Mutations in a minibinder designed against a RelE/ParE family toxin

The starting design is an 89-residue helical minibinder that lays its first and third helices against a bacterial RelE/ParE family toxin from a type II toxin-antitoxin system. All structures and effects described here are computed, not measured, and each effect rests on how a structure prediction model rates the interface.

Target sequence: MYKIEYLPCALDDLKEIAGYIMDKLDNPIAAENLVKEIVEKVDLLSDFPYSAPCYMPIKSLTHEYRKLLVKNYFIFYKVNETEKTVTVARIIYARRNIGTLLENT

Starting design: NESEEGLSPEERRRRRLERARHVMRIAASFFHILARNANGNVPAYLREYDARLGKLSDEERAARGDELRKDIDKLVAFAKKSAEEIAAQ

Predicted complex (target, then binder):
């Protein structure tokens, strides 16, 4: 079972995203649901750390980012196999999430 | 705040109370994150804070909504400090 940790940048990303949805979009329900789903999906990485695809380059597992999609956000994380740790580095709006939108229309 | 224009005082209060409930649930998620970063070494005052939130009535939770947004900042600060301490080990 892998330990889960969030870098300071990822915490700032999540707070900013939740604040934007809550305040600028005036949608506290969506903000709550997004934050909750991110936490739940990241928690699954404790058991399935390699479940999301590599970002680039393809061959490094311990110092390459993996990219997990949650709603319209990519969660970039790294796996340190030696320390058995999953480190969430950034949470970034997925500009190219058109496929998800088409699936929902 | 344009989203509240034209609302009665009672409607404004109800919307603020509902918003506070969602803010509390977001704070609970950030508490979960700080517990991950601390590897279970959560200070007693934060555990007591989380326990008190769990005992509040819906009315009490809603009344504290604005304070809770400030508490999210505190939870994030603790989680950042824990991440830095773990990395230094």
């Amino acid at each position: 079972m892998y330990k889960i940790e969030y870098l300071p940048c990822a915490l700032d990303d999540l707070k900013e995203i939740a604040g934007y949805i809550m305040d600028k979009l005036d949608n506290p329900i969506a903000a709550e649901n997004l934050v909750k789903e991110i936490v739940e999906k990241v928690d699954l990485l404790s058991d399935f750390p390699y479940s999301a695809p590599c970002y680039m380059p393809i061959k490094s597992l311990t110092h390459e980012y993996r990219k997990l999609l949650v709603k319209n956000y990519f969660i970039f994380y790294k796996v340190n196999e030696t320390e058995k740790t999953v480190t969430v580095a950034r949470i970034i709006y997925a500009r190219r999430n058109i496929g998800t939108l088409l699936e929902n229309t | 705040n344009e989203s509240e224009e034209g609302l009665s005082p009672e409607e404004r209060r109800r919307r603020r109370l509902e918003r506070a409930r969602h803010v509390m649930r977001i704070a609970a998620s950030f508490f979960h994150i700080l517990a991950r970063n601390a590897n279970g070494n959560v200070p007693a005052y934060l555990r007591e804070y989380d326990a008190r939130l769990g005992k509040l009535s819906d009315e009490e939770r809603a009344a504290r909504g604005d304070e809770l947004r400030k508490d999210i900042d505190k939870l994030v600060a603790f989680a950042k400090k824990s991440a830095e301490e773990i990395a230094a080990q």

Along binder helix 1, V23, I26, F30 and I33 form a nonpolar stripe that meets target residues including M22, A31, L14, Y6 and V39. Arginines toward either end pair with the target's D23, D26 and D43. Binder helix 3 covers the target's P8 and L11 and forms salt bridges with its D12, K15 and D23. Each round mutates the best design so far, called the reference, and is compared with it.

Round 1 combines H22→R, I26→V, S29→Y and K80→E. In the starting design, H22 rests on the target's P28 and I29 and hydrogen-bonds to E32, I26 lies against A31 and E32, S29 grazes V35, K36 and V39, and K80 touches P8 and L11 while pairing with D12. The variant is predicted to bind far more weakly and is dropped. It cannot be placed reliably on the target, and this round alone cannot apportion the blame.

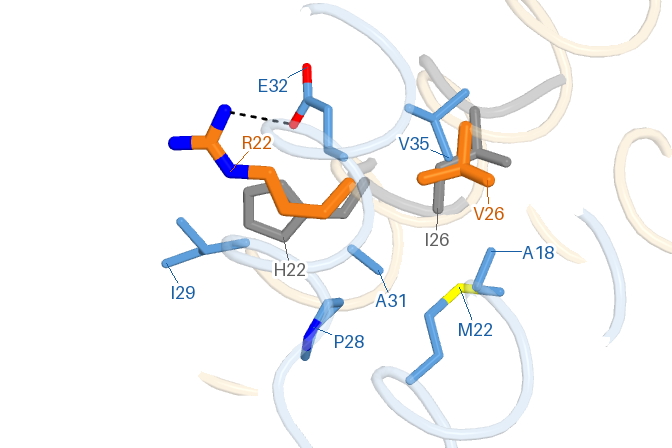
Binder mutations I26→V and H22→R, with old side chains in gray, new ones in orange, and target residues including P28, I29, A31 and E32 in blue. Only one of the repeated predictions is pictured each time, with dashes for its possible hydrogen bonds; the text goes by what most predictions agree on, which may be fewer bonds.

Round 2 makes I26→V alone, at the position facing target A31 and E32. The modelled interaction gets much weaker, so isoleucine stays. Again no dependable pose emerges. Valine is just one carbon smaller, which suggests that this position needs enough reach to fill the space between the target's helices.

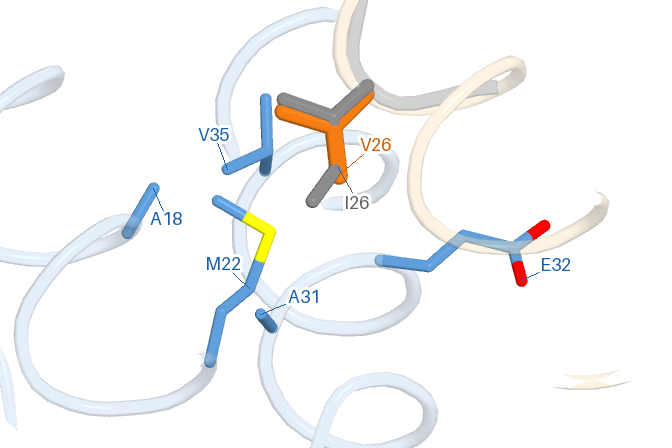
I26→V with target A18, M22, A31, E32 and V35.

Round 3 pairs R25→G with F31→Y. Binder R25 lies against target E32 and forms a salt bridge with it, whereas F31 has no lasting target contact. Predicted binding is essentially unchanged, and neither mutation is kept. G25 only brushes E32, and Y31 stays off the target. The salt bridge appears dispensable, perhaps because binder H22 also offers E32 a partner.

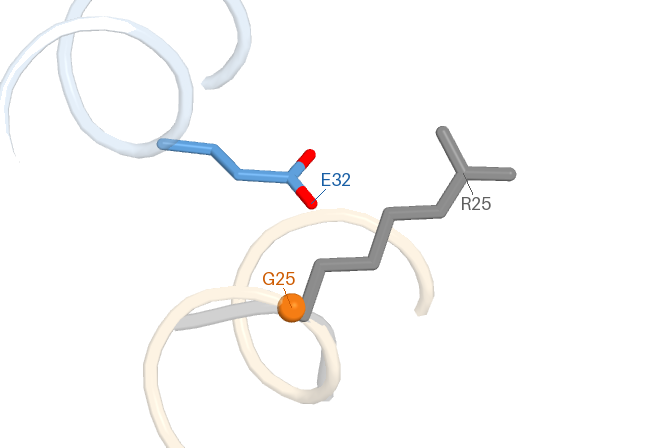
R25→G beside target E32.

In round 4, S29→Y replaces a serine that scarcely reaches target V35, K36 and V39. The variant is expected to bind about as well as the reference, which stands. Tyrosine does settle against all three residues, but the cost of accommodating a rigid ring with a polar tip may cancel the added contact.

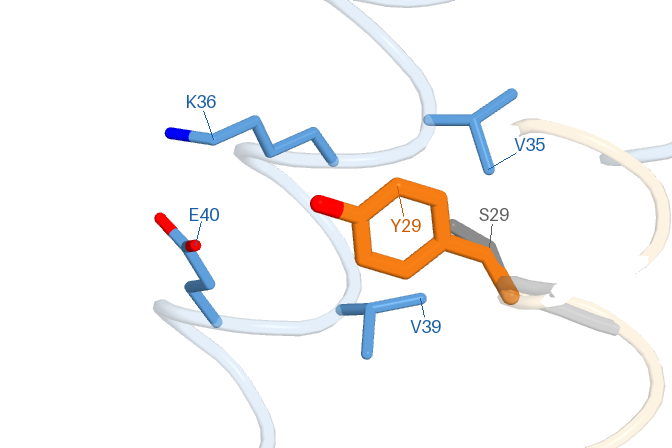
S29→Y with target V35, K36, V39 and E40.

Round 5 tests D73→L in helix 3, where the aspartate forms a salt bridge with target K15. This is predicted to impair binding and is not retained. Leucine makes only glancing contact with K15, although binder E84 now meets target P8. Loss of the charge pair is the likely cause.

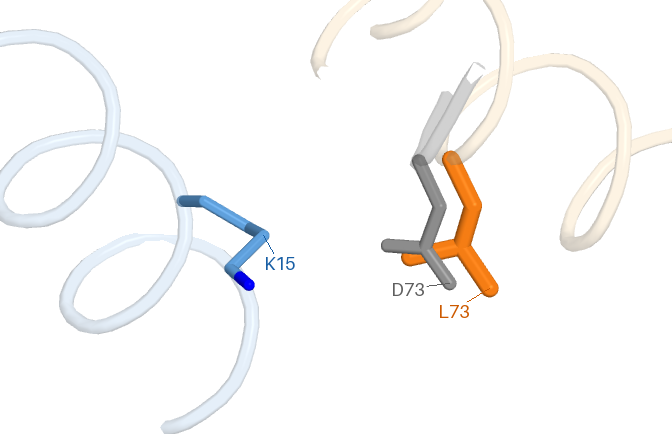
D73→L beside target K15.

Round 6 introduces S3→P, I26→L, A83→Y and I86→R. Binder S3 is in a loop with no steady partner, I26 contacts target A31 and E32, A83 sits on P8, and I86 just reaches E5. The result is expected to be a stronger binder and becomes the reference with all four mutations. L26 now meets target A18, M22 and V35, Y83 spreads across E5, L7 and P8, and R86 forms a salt bridge with E5, while P3 stays free. Better nonpolar packing and the new charge pair could each contribute, but none is tested separately.

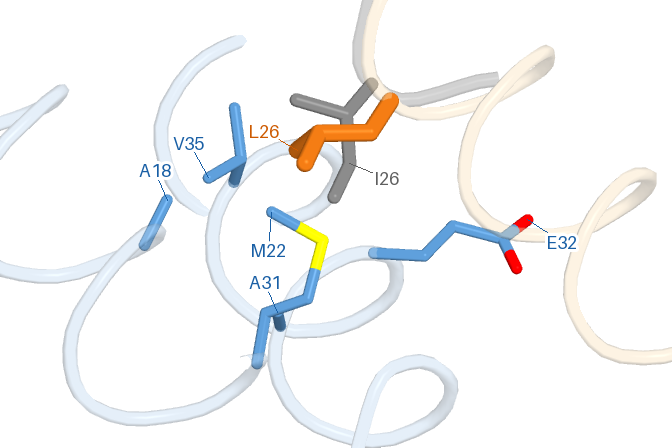
I26→L among target A18, M22, A31, E32 and V35.

Round 7 makes N37→R. The binder's asparagine leans on Y6 in a target strand and hydrogen-bonds to its backbone. The mutation is predicted to impair binding severely, and N37 is retained. Arginine only skims target E5 and Y6, and despite some new contacts in helix 1, binder V76, A79 and R86 lose their holds on K15, L11 and E5. A short amide probably suits this backbone site, whereas the longer arginine seems to shift the binder.

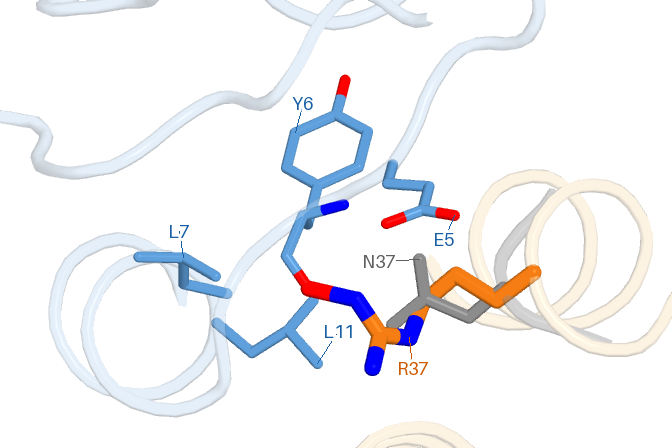
N37→R with target E5, Y6, L7 and L11.

Round 8 tries E18→A, at a helix 1 position that lightly touches target I29. The modelled interaction stays about the same, as does the reference. Alanine has no steady target contact, so the original touch probably contributes little.

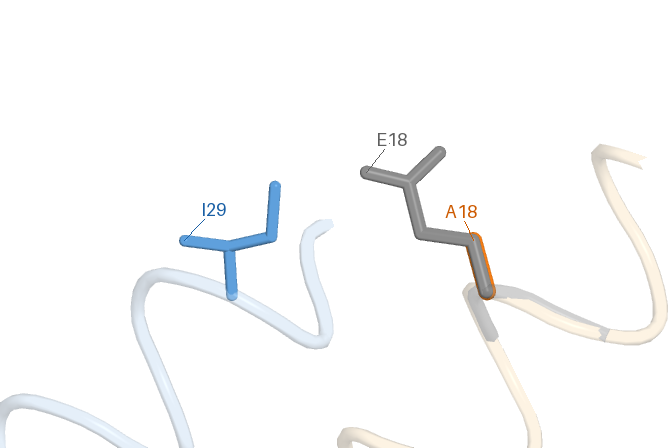
E18→A near target I29.

Round 9 combines R25→S, A79→L, Y83→N and E84→Q. In the reference, R25 lies against target E32, A79 against L11, and Y83 across E5, L7 and P8, while E84 grazes P8. The variant is expected to be a much weaker binder and is discarded. Its placement is too uncertain to assign contacts. Crowding by L79 and removal of the Y83 ring are both plausible causes.

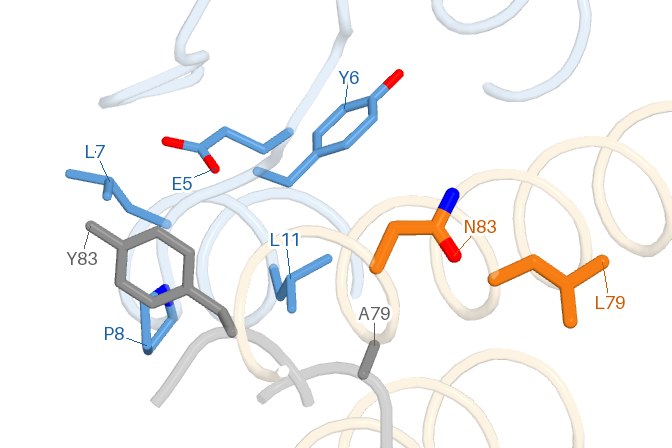
Y83→N and A79→L, with the variant laid onto the earlier design's pose, near target E5, Y6, L7, P8 and L11.

Round 10 makes L26→V, E67→R, K80→R and R86→I. Binder L26 contacts target A18, M22 and V35, E67 has no steady partner, K80 engages P8, L11 and D12, and R86 pairs with E5. The modelled interaction gets far weaker, leaving the reference in place. No reliable arrangement is found. Valine at position 26 is a natural suspect after round 2, though the other mutations may add to the loss.

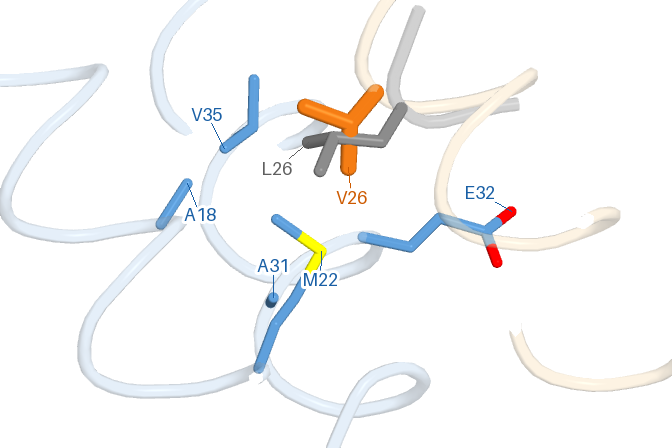
L26→V with target A18, M22, A31, E32 and V35.

Round 11 applies S29→L to the serine that sits at the edge of contact with target V35, K36 and V39. This design is predicted to bind more tightly and becomes the reference. Leucine rests against all three residues. Elsewhere, binder L26 trades target A18 for A31, and binder V76 gains L11. Tyrosine reaches the same patch without benefit in round 4, so leucine's aliphatic shape may suit the two valines better, although the surrounding design also differs.

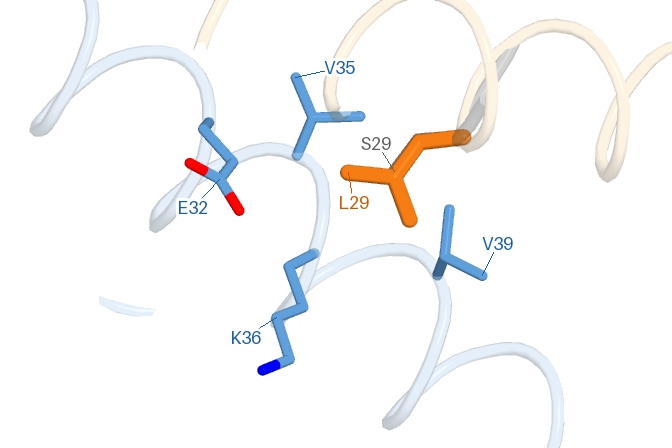
S29→L with target E32, V35, K36 and V39.

Round 12 brings together R19→D, L26→A, N37→T and D73→S. Binder R19 pairs with target D23 and D26, hydrogen-bonds to the M22 backbone and touches P28. L26 contacts target M22, A31, E32 and V35, N37 holds Y6, and D73 now only brushes K15. The set is predicted to impair binding greatly and is rejected. There is no trustworthy pose, but D19 would put a negative charge beside two target aspartates, A26 would leave a gap, and T37 might miss the backbone hydrogen bond.

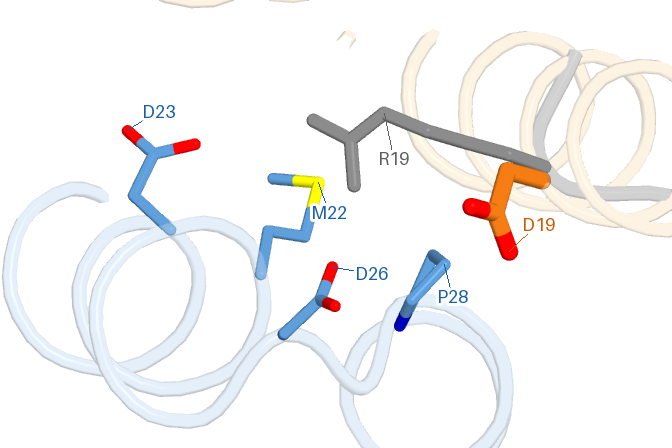
R19→D with target M22, D23, D26 and P28.

Round 13 pairs L46→M with K80→Y. Binder L46, in helix 2, has no steady target contact, while K80 lies along target P8 and L11 and forms a salt bridge with D12. The variant is predicted to bind much more weakly and is set aside. M46 remains off the target. Y80 touches P8 and D12 but loses L11 and the charge pair. Binder I33 and N37 gain contacts, while R19, A79 and Y83 lose some. Removing the lysine is the likelier cause, though an effect of M46 on the fold cannot be excluded.

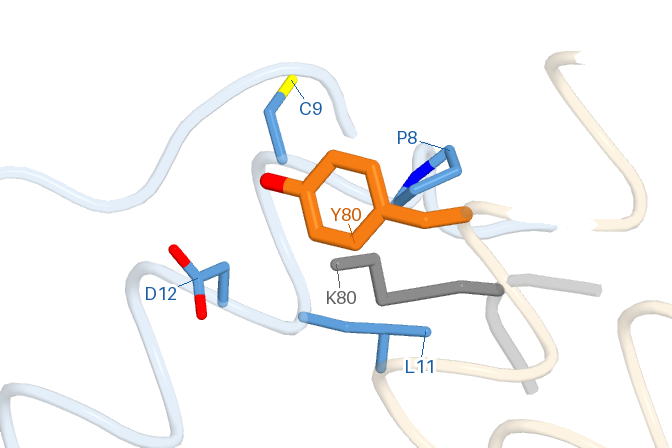
K80→Y with target P8, C9, L11 and D12.

Round 14 makes E2→D, L26→Q, R69→K and R86→I. Binder E2 is a loop residue without a steady partner, L26 sits among target M22, A31, E32 and V35, R69 touches M22 and pairs with D23, and R86 pairs with E5. A far weaker binder is expected, and the reference holds. The model settles on no clear pose. A polar amide in the largely nonpolar site of L26 is probably costly, and I86 cannot form a salt bridge.

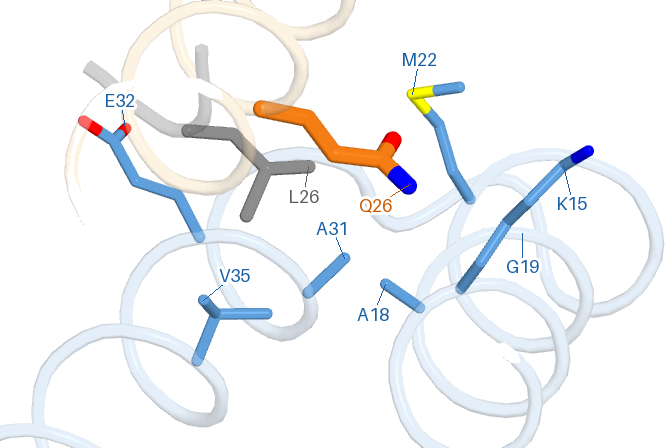
L26→Q among target residues including A18, M22, A31, E32 and V35.

Round 15 combines M24→S in helix 1 with G65→A in helix 3. Neither original residue makes steady contact with the target. Together the mutations are predicted to improve binding, and both enter the reference. The new residues also stay off the target, so contacts do not explain the gain. Alanine favors a helix more than glycine does and might steady the binder, but its effect is not isolated.

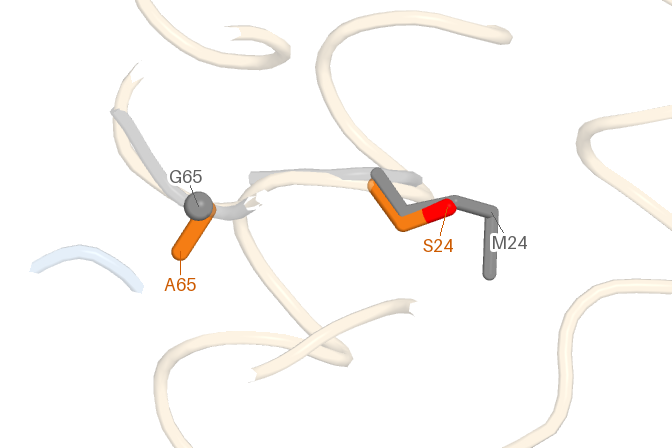
M24→S and G65→A, with no target residue close enough to be drawn.

Round 16 tests N1→D at the binder's first residue, which has no regular target partner. Predicted binding hardly changes, and the mutation is not kept. Aspartate likewise makes no steady contact, so its charge is probably too remote to matter.

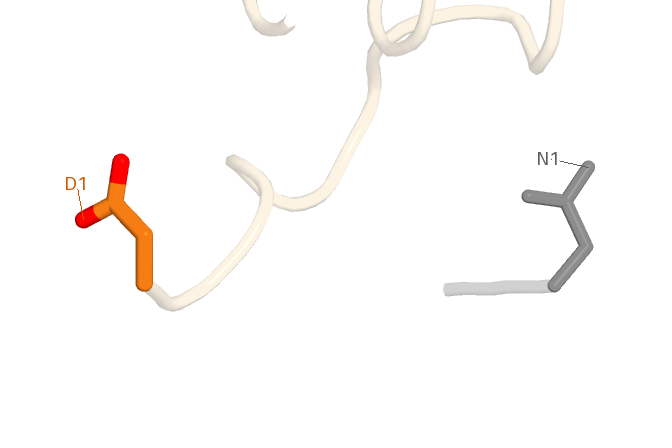
N1→D, with the old binder laid onto the new pose and no target residue close enough to be drawn.

Round 17 introduces R19→Y, L26→A, H32→R and I33→T along helix 1. In the reference, R19 pairs with target D26 and touches P28, L26 contacts M22, A31, E32 and V35, H32 rests on V39 and hydrogen-bonds to D43, and I33 meets Y6 and V39. The modelled interaction gets much weaker, and the variant is dropped. It has no dependable placement, possibly because it thins the nonpolar stripe while also removing a salt bridge.

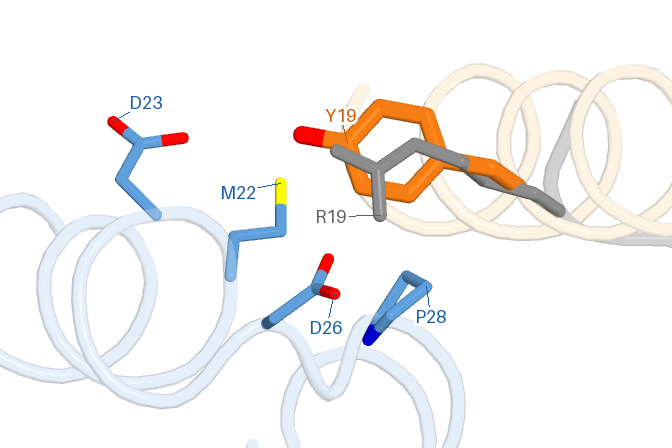
R19→Y with target M22, D23, D26 and P28.

The best design overall comes from round 15 and carries S3→P, M24→S, I26→L, S29→L, G65→A, A83→Y and I86→R. Its interface is modelled with confidence, and it is predicted to bind far more tightly than the starting design.

Final design: NEPEEGLSPEERRRRRLERARHVSRLAALFFHILARNANGNVPAYLREYDARLGKLSDEERAARADELRKDIDKLVAFAKKSYEERAAQ

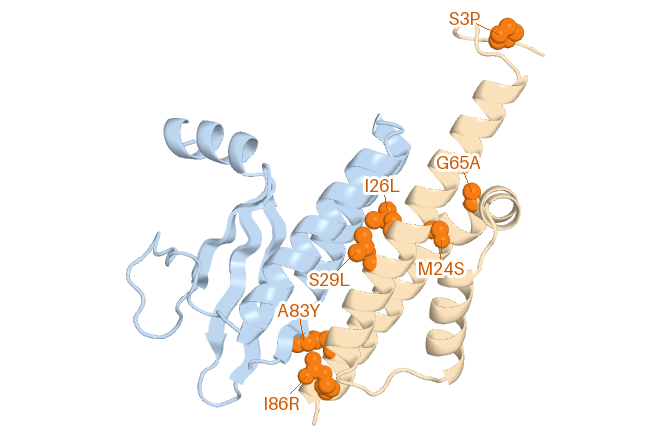
The whole final complex, with the target in pale blue, the binder in pale orange, and side chains that differ from the start as orange spheres.

The predictions favor a binder whose first helix presents sizeable nonpolar side chains to the target's helices: L26 against M22, A31 and V35, L29 against V35 and K36, F30 against L14, A18 and V35, and I33 against Y6 and V39. Around this core they favor matched polar groups, with binder N37 on the backbone of target Y6, and binder R19, R36, R69, K80 and R86 opposite target D26, D43, D23, D12 and E5, respectively. On helix 3, a small A79 and an aromatic Y83 appear to suit the surface around target L11 and P8, though the evidence comes from combined mutations, and F30 and R36 are never varied.

The clearest changes to avoid, each predicted to impair binding on its own, are valine at binder position 26, arginine at 37 and, less severely, leucine at 73. Combined mutations also caution against alanine or glutamine at 26 and against removing the positive charge at 19 or 80.